Designing an antibody Fv against YoeB

The binder covers a patch of strands and neighbouring loops on the putative mRNA interferase YoeB from Leptotrichia trevisanii, where hydrophobic side chains lie among basic ones. All structures and binding effects described here are computed rather than measured, and may be mistaken.

Target sequence: MNINWNNKAWKEYVEWQSKDKKIVKKINEIIKDIQRNGNEGLNKSETLRHGLSGYWSRRITDRHRFIYKLTENEIVIIACANHYK

Starting design: VH: QVQLQESGPGLVAPSQSLSITCTVSGFTEDIYADNWVRQPPGKGLEWLGMITFLGDKGYNSALKSRLSISKDNSKSQVFLKMNSLHTDDTARYYCARNTRSGKAYWGQGTTLTVSS VL: DIVLTQSPASLSASVGETVTITCRASGNVDGEVAWYQQKQGKSPQLLVYYADSLADGVPSRFSGSGSGTQYSLKINSLQPDDFGSYYCQHGYKHPYTFGGGTKLEIK

The predicted pose of the binder on its target:
């Protein structure tokens, strides 16, 4: 299964490398779990709400979410940091 | 301030095609879905279809063969095309943008009349 | 397709009363229900999303509830500005159908 990073999500992931390596470790665990189990992994995935139900969210921390789309052939990583209030 | 504005032809003959443009300004979020909704005079709301920020699309099942939704991110525009118009397609057409944070922004709508 | 049946289709109420509008789905929508208000001649406005989350700026006298196939919008202490039409919509799977609407009129 291929891993496809949106440019913004990649920038967030790179920034985590210098900000908090525990977050990076959690993100890596989430990716690995999705590759094995799809949406039914370690922290049960929830769909995004309000007309975005084709996209999924997993908890990184209380504040930060791992947002992605899953196809037959790839994980498309959309976001891995919360920049909103 | 977020604004959506629909622009369309107003009056079209039966069997012709409709093109409506939704122009979005003042929007800063990066995860959203754009929806097209119509309302015939005196009637309720009917969902036509949607396109997400990633270009994923969905359509009203009954209208799918006649509908096409697309976007141009460089112009902040979303497009609705509908072929083979009938008089039953006479309605007010809205674009609406939904965000993951539970916000929804609607245009004023544009009226389409399909008449010979 | 999931069909949403709203009831009542219309109702009359006085300022200060409490009303409840229901939305029944023909299949499970797992809380993916939104409520919209539409005043005559205006665009719809979001009131509630995900069954019970109030949209920004919506007064707390509005509340949503429900799960599975049955959902409700409750309006406490009706104000003159609340009269108009109300629609439920699901976002569970395409197509994202609307209910038939409820017209709320002042008595």

HC and LC mark the binder's heavy and light chains, each numbered sequentially. Every trial is compared with the parent sequence, the best design so far, and its substitutions are kept only where stated.

1. Q: HC D30 in CDR-H1 forms a salt bridge with target K8, and LC Y50 in CDR-L2 rests against target R49. What does HC D30Y/LC Y50E do? A: The modelled interface holds steady. The new tyrosine lies against target K8 and I78, and the glutamate still meets R49, so added packing may offset the lost bridge.

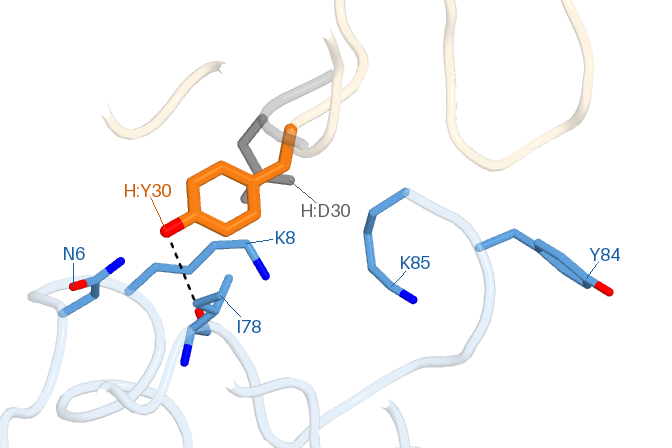
HC D30Y is shown with the old side chain gray, the new one orange, and target residues including K8, I78 and Y84 blue. Throughout, dashed lines are the polar contacts of just the one model drawn; the text goes by what most predictions agree on, which may be fewer bonds.

2. Q: What about HC D56E/LC Y50D, where the CDR-H2 aspartate hydrogen-bonds to target Y55 and pairs with K69, and the tyrosine contacts target R49? A: The modelled interface deteriorates sharply, with no reliable placement of the binder. The longer glutamate may disrupt a precise polar arrangement, but either substitution could be responsible.

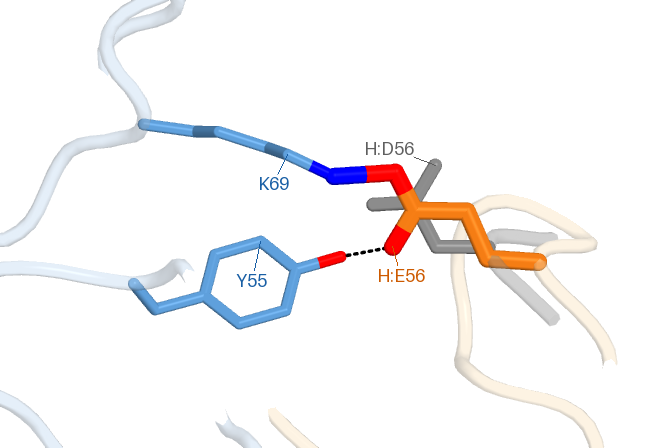
HC D56E appears with target Y55 and K69.

3. Q: LC H94 in CDR-L3 has no consistent target contact. How does LC H94D fare? A: The modelled interface deteriorates. The aspartate also finds no steady partner, and HC E29 loses its packing against target Y84. The contacts offer no clear explanation.

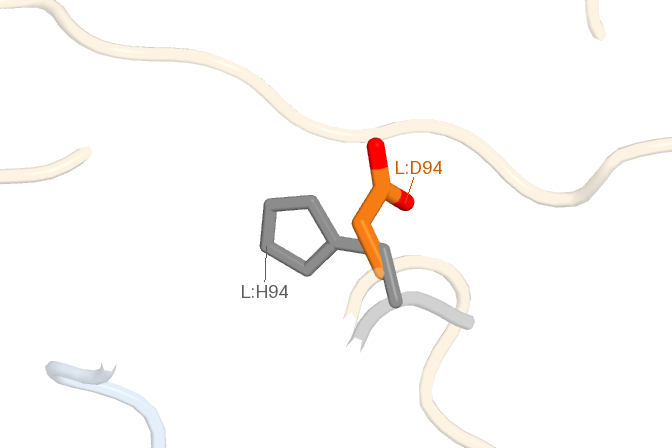
LC H94D has no target residue near enough to draw.

4. Q: What follows HC E29Y, at a CDR-H1 position lying against target Y84? A: There is a large deterioration in the modelled interface, and no dependable binding geometry emerges. Trial 1 loses that contact harmlessly, so the added bulk or missing charge is the likelier cause.

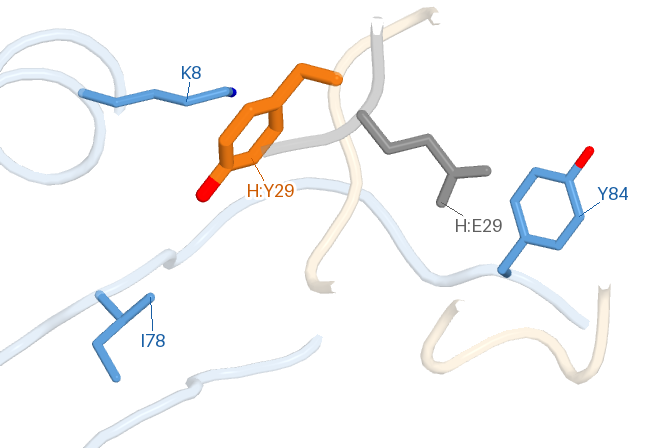
HC E29Y is drawn with target K8, I78 and Y84.

5. Q: HC A33 in CDR-H1 sits against target L52. What comes of HC A33F? A: The modelled interface deteriorates. The ring reaches target H50, G51 and L52, but HC N98 loses its packing on H50 and HC E29 on target Y84. Phenylalanine may be crowding out existing contacts.

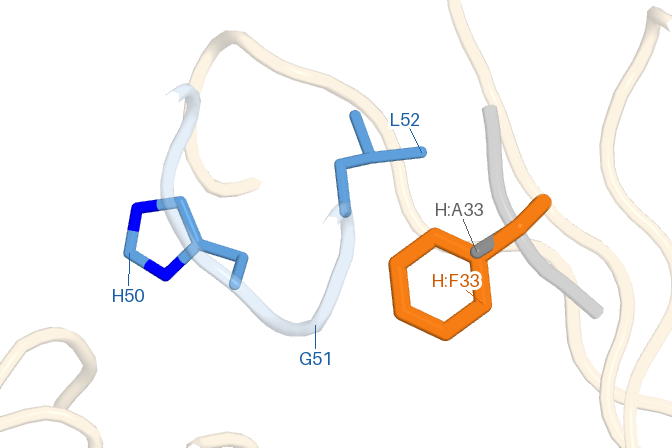
HC A33F appears beside target H50, G51 and L52.

6. Q: How does LC Y96Q fare, replacing a CDR-L3 tyrosine that covers target G51 and hydrogen-bonds to S53? A: Little changes in the modelled interface. Glutamine only grazes target G51, suggesting that the ring and its hydrogen bond are dispensable.

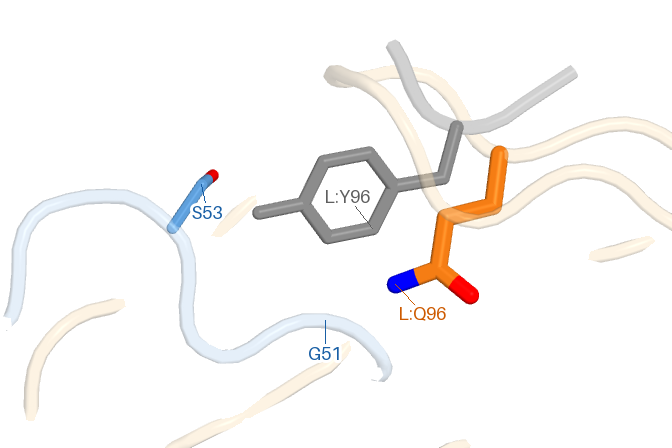
LC Y96Q is shown with target G51 and S53.

7. Q: What happens with HC N98Q/LC Y96T, which replaces that same tyrosine and a CDR-H3 asparagine touching target H50? A: The modelled interface stays level. Glutamine keeps the H50 contact, while threonine hardly reaches target G51. LC D30 gains a salt bridge to target R49, perhaps balancing packing lost at target L52 and Y84.

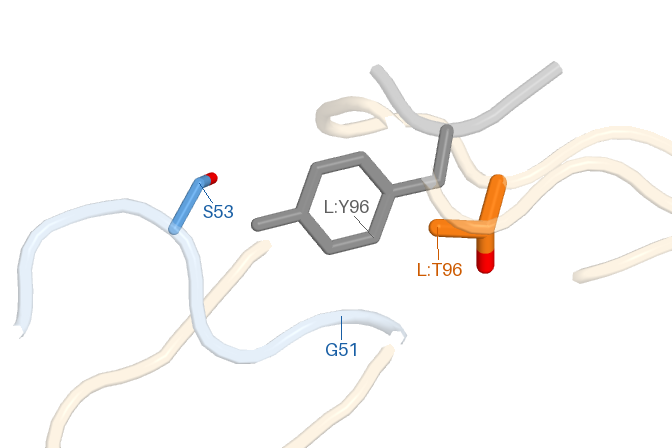
LC Y96T is drawn with target G51 and S53.

8. Q: HC T99 in CDR-H3 only brushes target H50 and L52. What does HC T99A do? A: It leaves the modelled interface about as good as before. Alanine hydrogen-bonds to target H50 through its own backbone, and the threonine side chain probably contributes little.

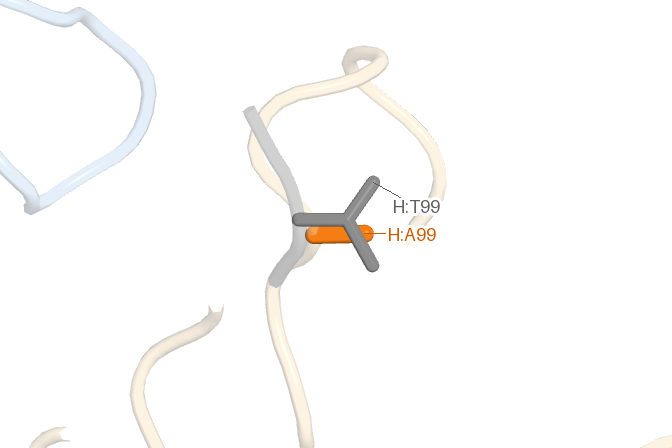
HC T99A appears with no target residue in drawing range.

9. Q: LC Y49, a framework residue, leans on target H50. What is the effect of LC Y49S? A: The modelled interface improves, and the substitution enters the parent sequence. Serine scarcely reaches H50, LC E32 gains packing against target R49, and HC E29, A33 and N98 lose theirs. Removing the ring may relieve crowding, though the contacts alone do not explain the gain.

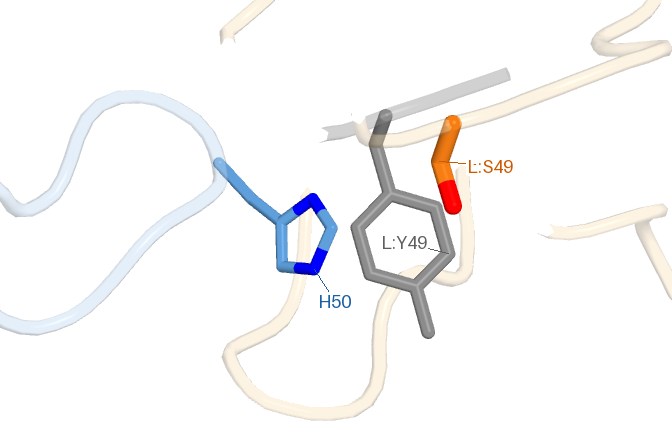
LC Y49S is shown beside target H50.

10. Q: HC A33 now just skims target G51 and L52, as LC S49 does target H50. What about HC A33I/LC S49T? A: The modelled interface is no better or worse. Isoleucine meets L52, and threonine packs against and hydrogen-bonds to H50. Both sites seem to accept moderate bulk without profiting from it.

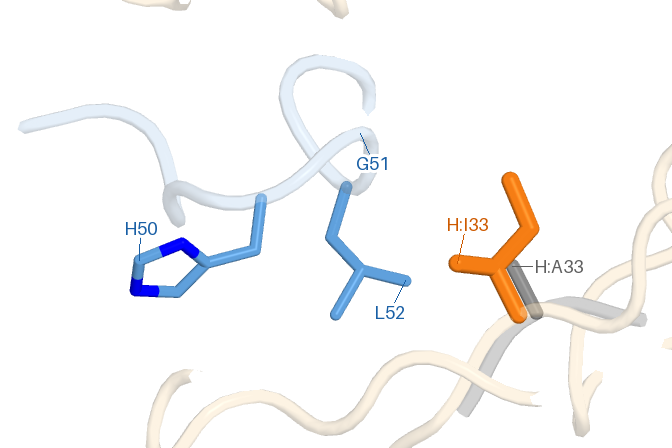
HC A33I appears with target H50, G51 and L52.

11. Q: What does HC G102E do at a CDR-H3 glycine in marginal contact with target H50? A: The modelled interface holds level. Glutamate lies against target R49 and H50 and forms a salt bridge with R49. The cost of stripping water from these charges may cancel their attraction.

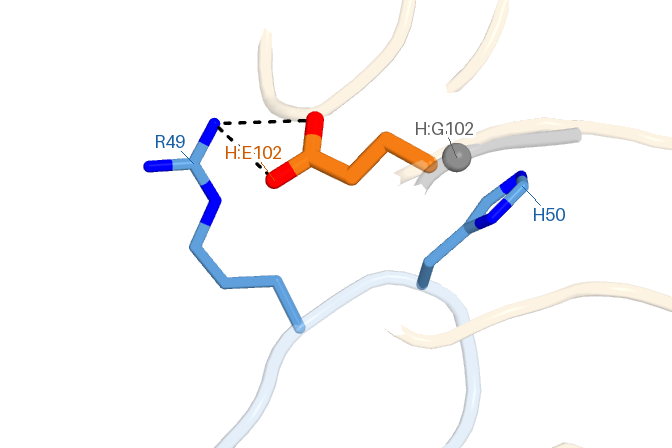
HC G102E is drawn with target R49 and H50.

12. Q: LC G91 in CDR-L3 now only grazes target G51. How does LC G91M fare? A: It improves the modelled interface and joins the parent sequence. Methionine settles against target H50 and G51, where its flexible, nonpolar side chain probably fills space that glycine leaves empty.

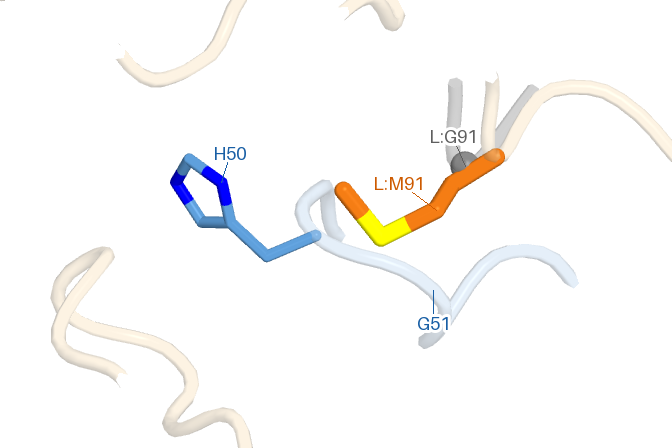
LC G91M appears beside target H50 and G51.

13. Q: HC I31 in CDR-H1 contacts target I67 and I78, and HC F53 in CDR-H2 contacts target Y55 and I78. What follows HC I31S/F53V? A: The modelled interface deteriorates severely, leaving no trustworthy arrangement of the complex. Shrinking both side chains probably uncovers this hydrophobic patch, although their effects cannot be separated.

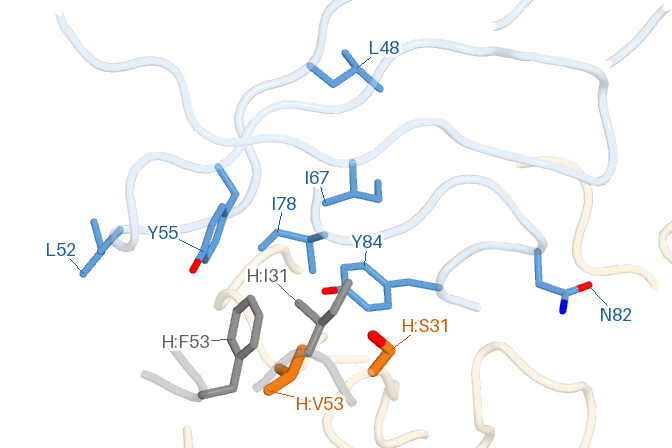
HC I31S/F53V is shown with target residues including Y55, I67 and I78.

14. Q: HC G102 brushes target H50, while nearby HC A104 has no stable contact. What comes of HC G102E/A104T? A: The modelled interface improves, and both substitutions pass into the parent sequence. Glutamate again bridges to target R49. Threonine and the HC K103 backbone hydrogen-bond to target H50, while HC N98 and LC L46 pack against it. HC G102E alone is neutral in trial 11, on an earlier parent sequence, so the threonine or the combination probably matters.

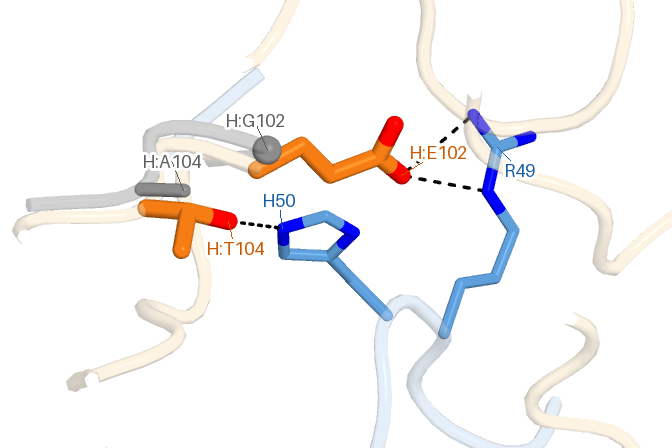
HC G102E/A104T is drawn with target R49 and H50.

15. Q: What about HC I31E/A33F, where isoleucine nestles among target L52, I67 and I78, and alanine skims target G51 and L52? A: The modelled interface deteriorates greatly. Glutamate retains only I78, while phenylalanine presses on G51 and L52. A charge among hydrophobic residues is probably costly, but HC A33F is unfavorable alone in trial 5 and may share the blame.

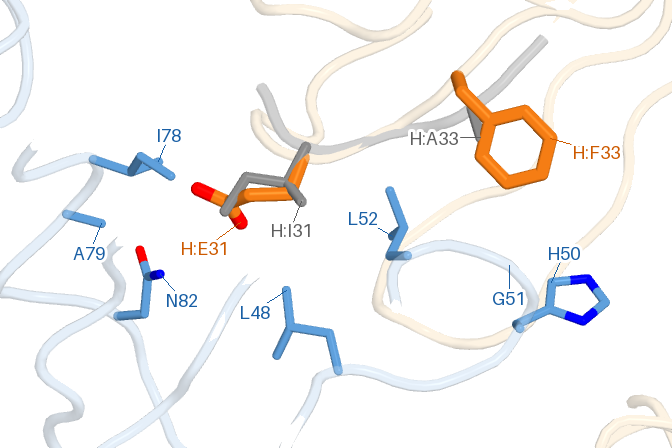
HC I31E/A33F appears with target residues including G51, L52 and I78.

16. Q: HC T52 in CDR-H2 packs against and hydrogen-bonds to target Y55, while LC E32 in CDR-L1 touches target R49 and hydrogen-bonds to the H50 backbone. What does HC T52W/LC E32I do? A: The modelled interface suffers a steep deterioration. Tryptophan spreads over target L52, S53 and Y55, and isoleucine keeps R49, but both hydrogen bonds vanish and HC L54 loses its packing on Y55. Extra nonpolar contact apparently cannot repay these losses, and neither substitution can be singled out.

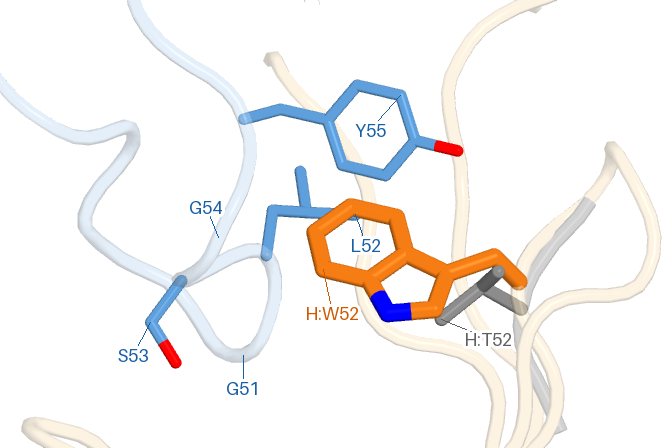
HC T52W is shown with target residues G51 through Y55.

17. Q: HC Y32 in CDR-H1 lightly touches target L52. How does HC Y32F fare? A: The modelled interface is essentially unchanged. Phenylalanine makes the same glancing contact, so the hydroxyl seems unimportant.

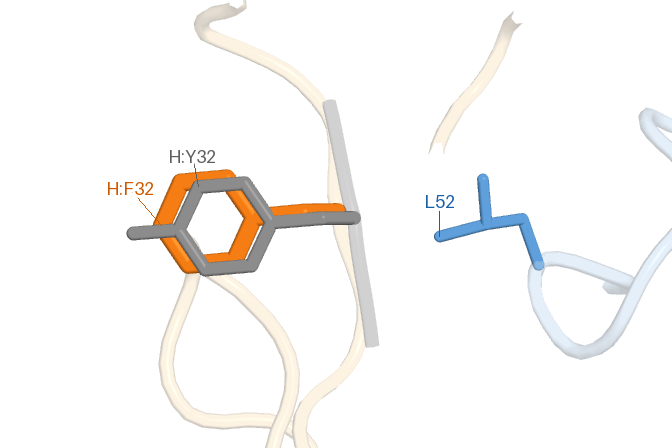
HC Y32F appears beside target L52.

18. Q: HC T52 hydrogen-bonds to target Y55, and HC E102 lies along target R49 and H50, pairing with the arginine. What follows HC T52I/E102D? A: The modelled interface deteriorates markedly. Isoleucine touches Y55 without the hydrogen bond, the shorter aspartate keeps the salt bridge without the packing, and HC R100 no longer rests on target Y84. Any of these losses could contribute.

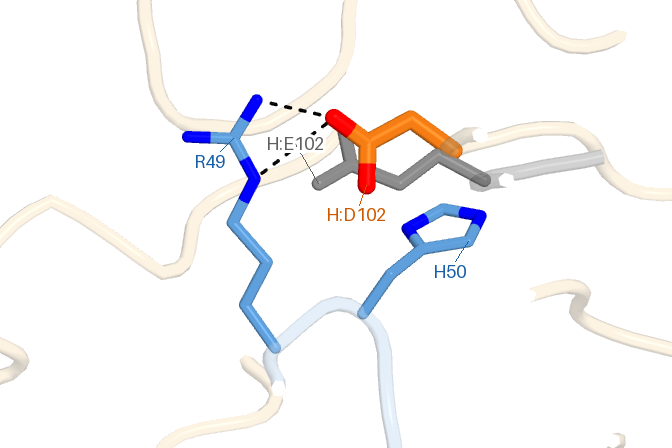
HC E102D is drawn with target R49 and H50.

The best design overall carries HC G102E/A104T and LC Y49S/G91M. Its modelled interface is confidently predicted and improves greatly on the starting one.

Final design: VH: QVQLQESGPGLVAPSQSLSITCTVSGFTEDIYADNWVRQPPGKGLEWLGMITFLGDKGYNSALKSRLSISKDNSKSQVFLKMNSLHTDDTARYYCARNTRSEKTYWGQGTTLTVSS VL: DIVLTQSPASLSASVGETVTITCRASGNVDGEVAWYQQKQGKSPQLLVSYADSLADGVPSRFSGSGSGTQYSLKINSLQPDDFGSYYCQHMYKHPYTFGGGTKLEIK

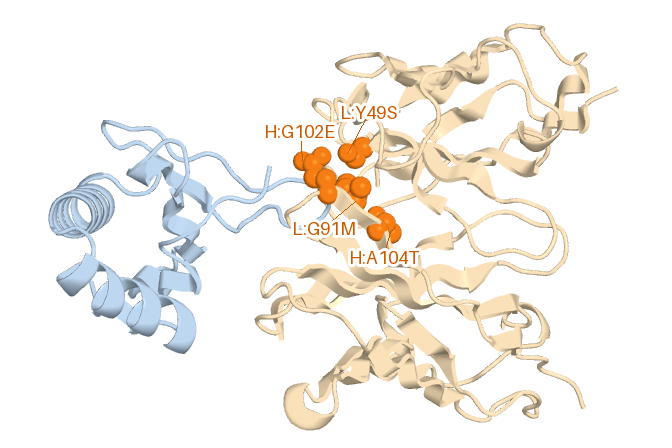
The whole final complex shows the target in pale blue, the binder in pale orange, and side chains that differ from the start as orange spheres.

Against this target, the predictions favor hydrophobic side chains at HC I31, F53 and L54, together covering target L52, Y55, I67 and I78. Beside them, the short polar HC T52 and D56 hydrogen-bond to target Y55, and D56 also pairs with target K69. These two and LC E32 look worth preserving, although each is replaced only alongside another substitution.

Around target R49, H50 and G51, the predictions favor a small residue at LC 49, methionine at LC 91, and glutamate at HC 102 together with threonine at HC 104. They disfavor aromatic bulk at HC 29 and 33, aspartate at LC 94 and, on the evidence of paired substitutions, polar residues at HC 31 or nonpolar ones at HC 52.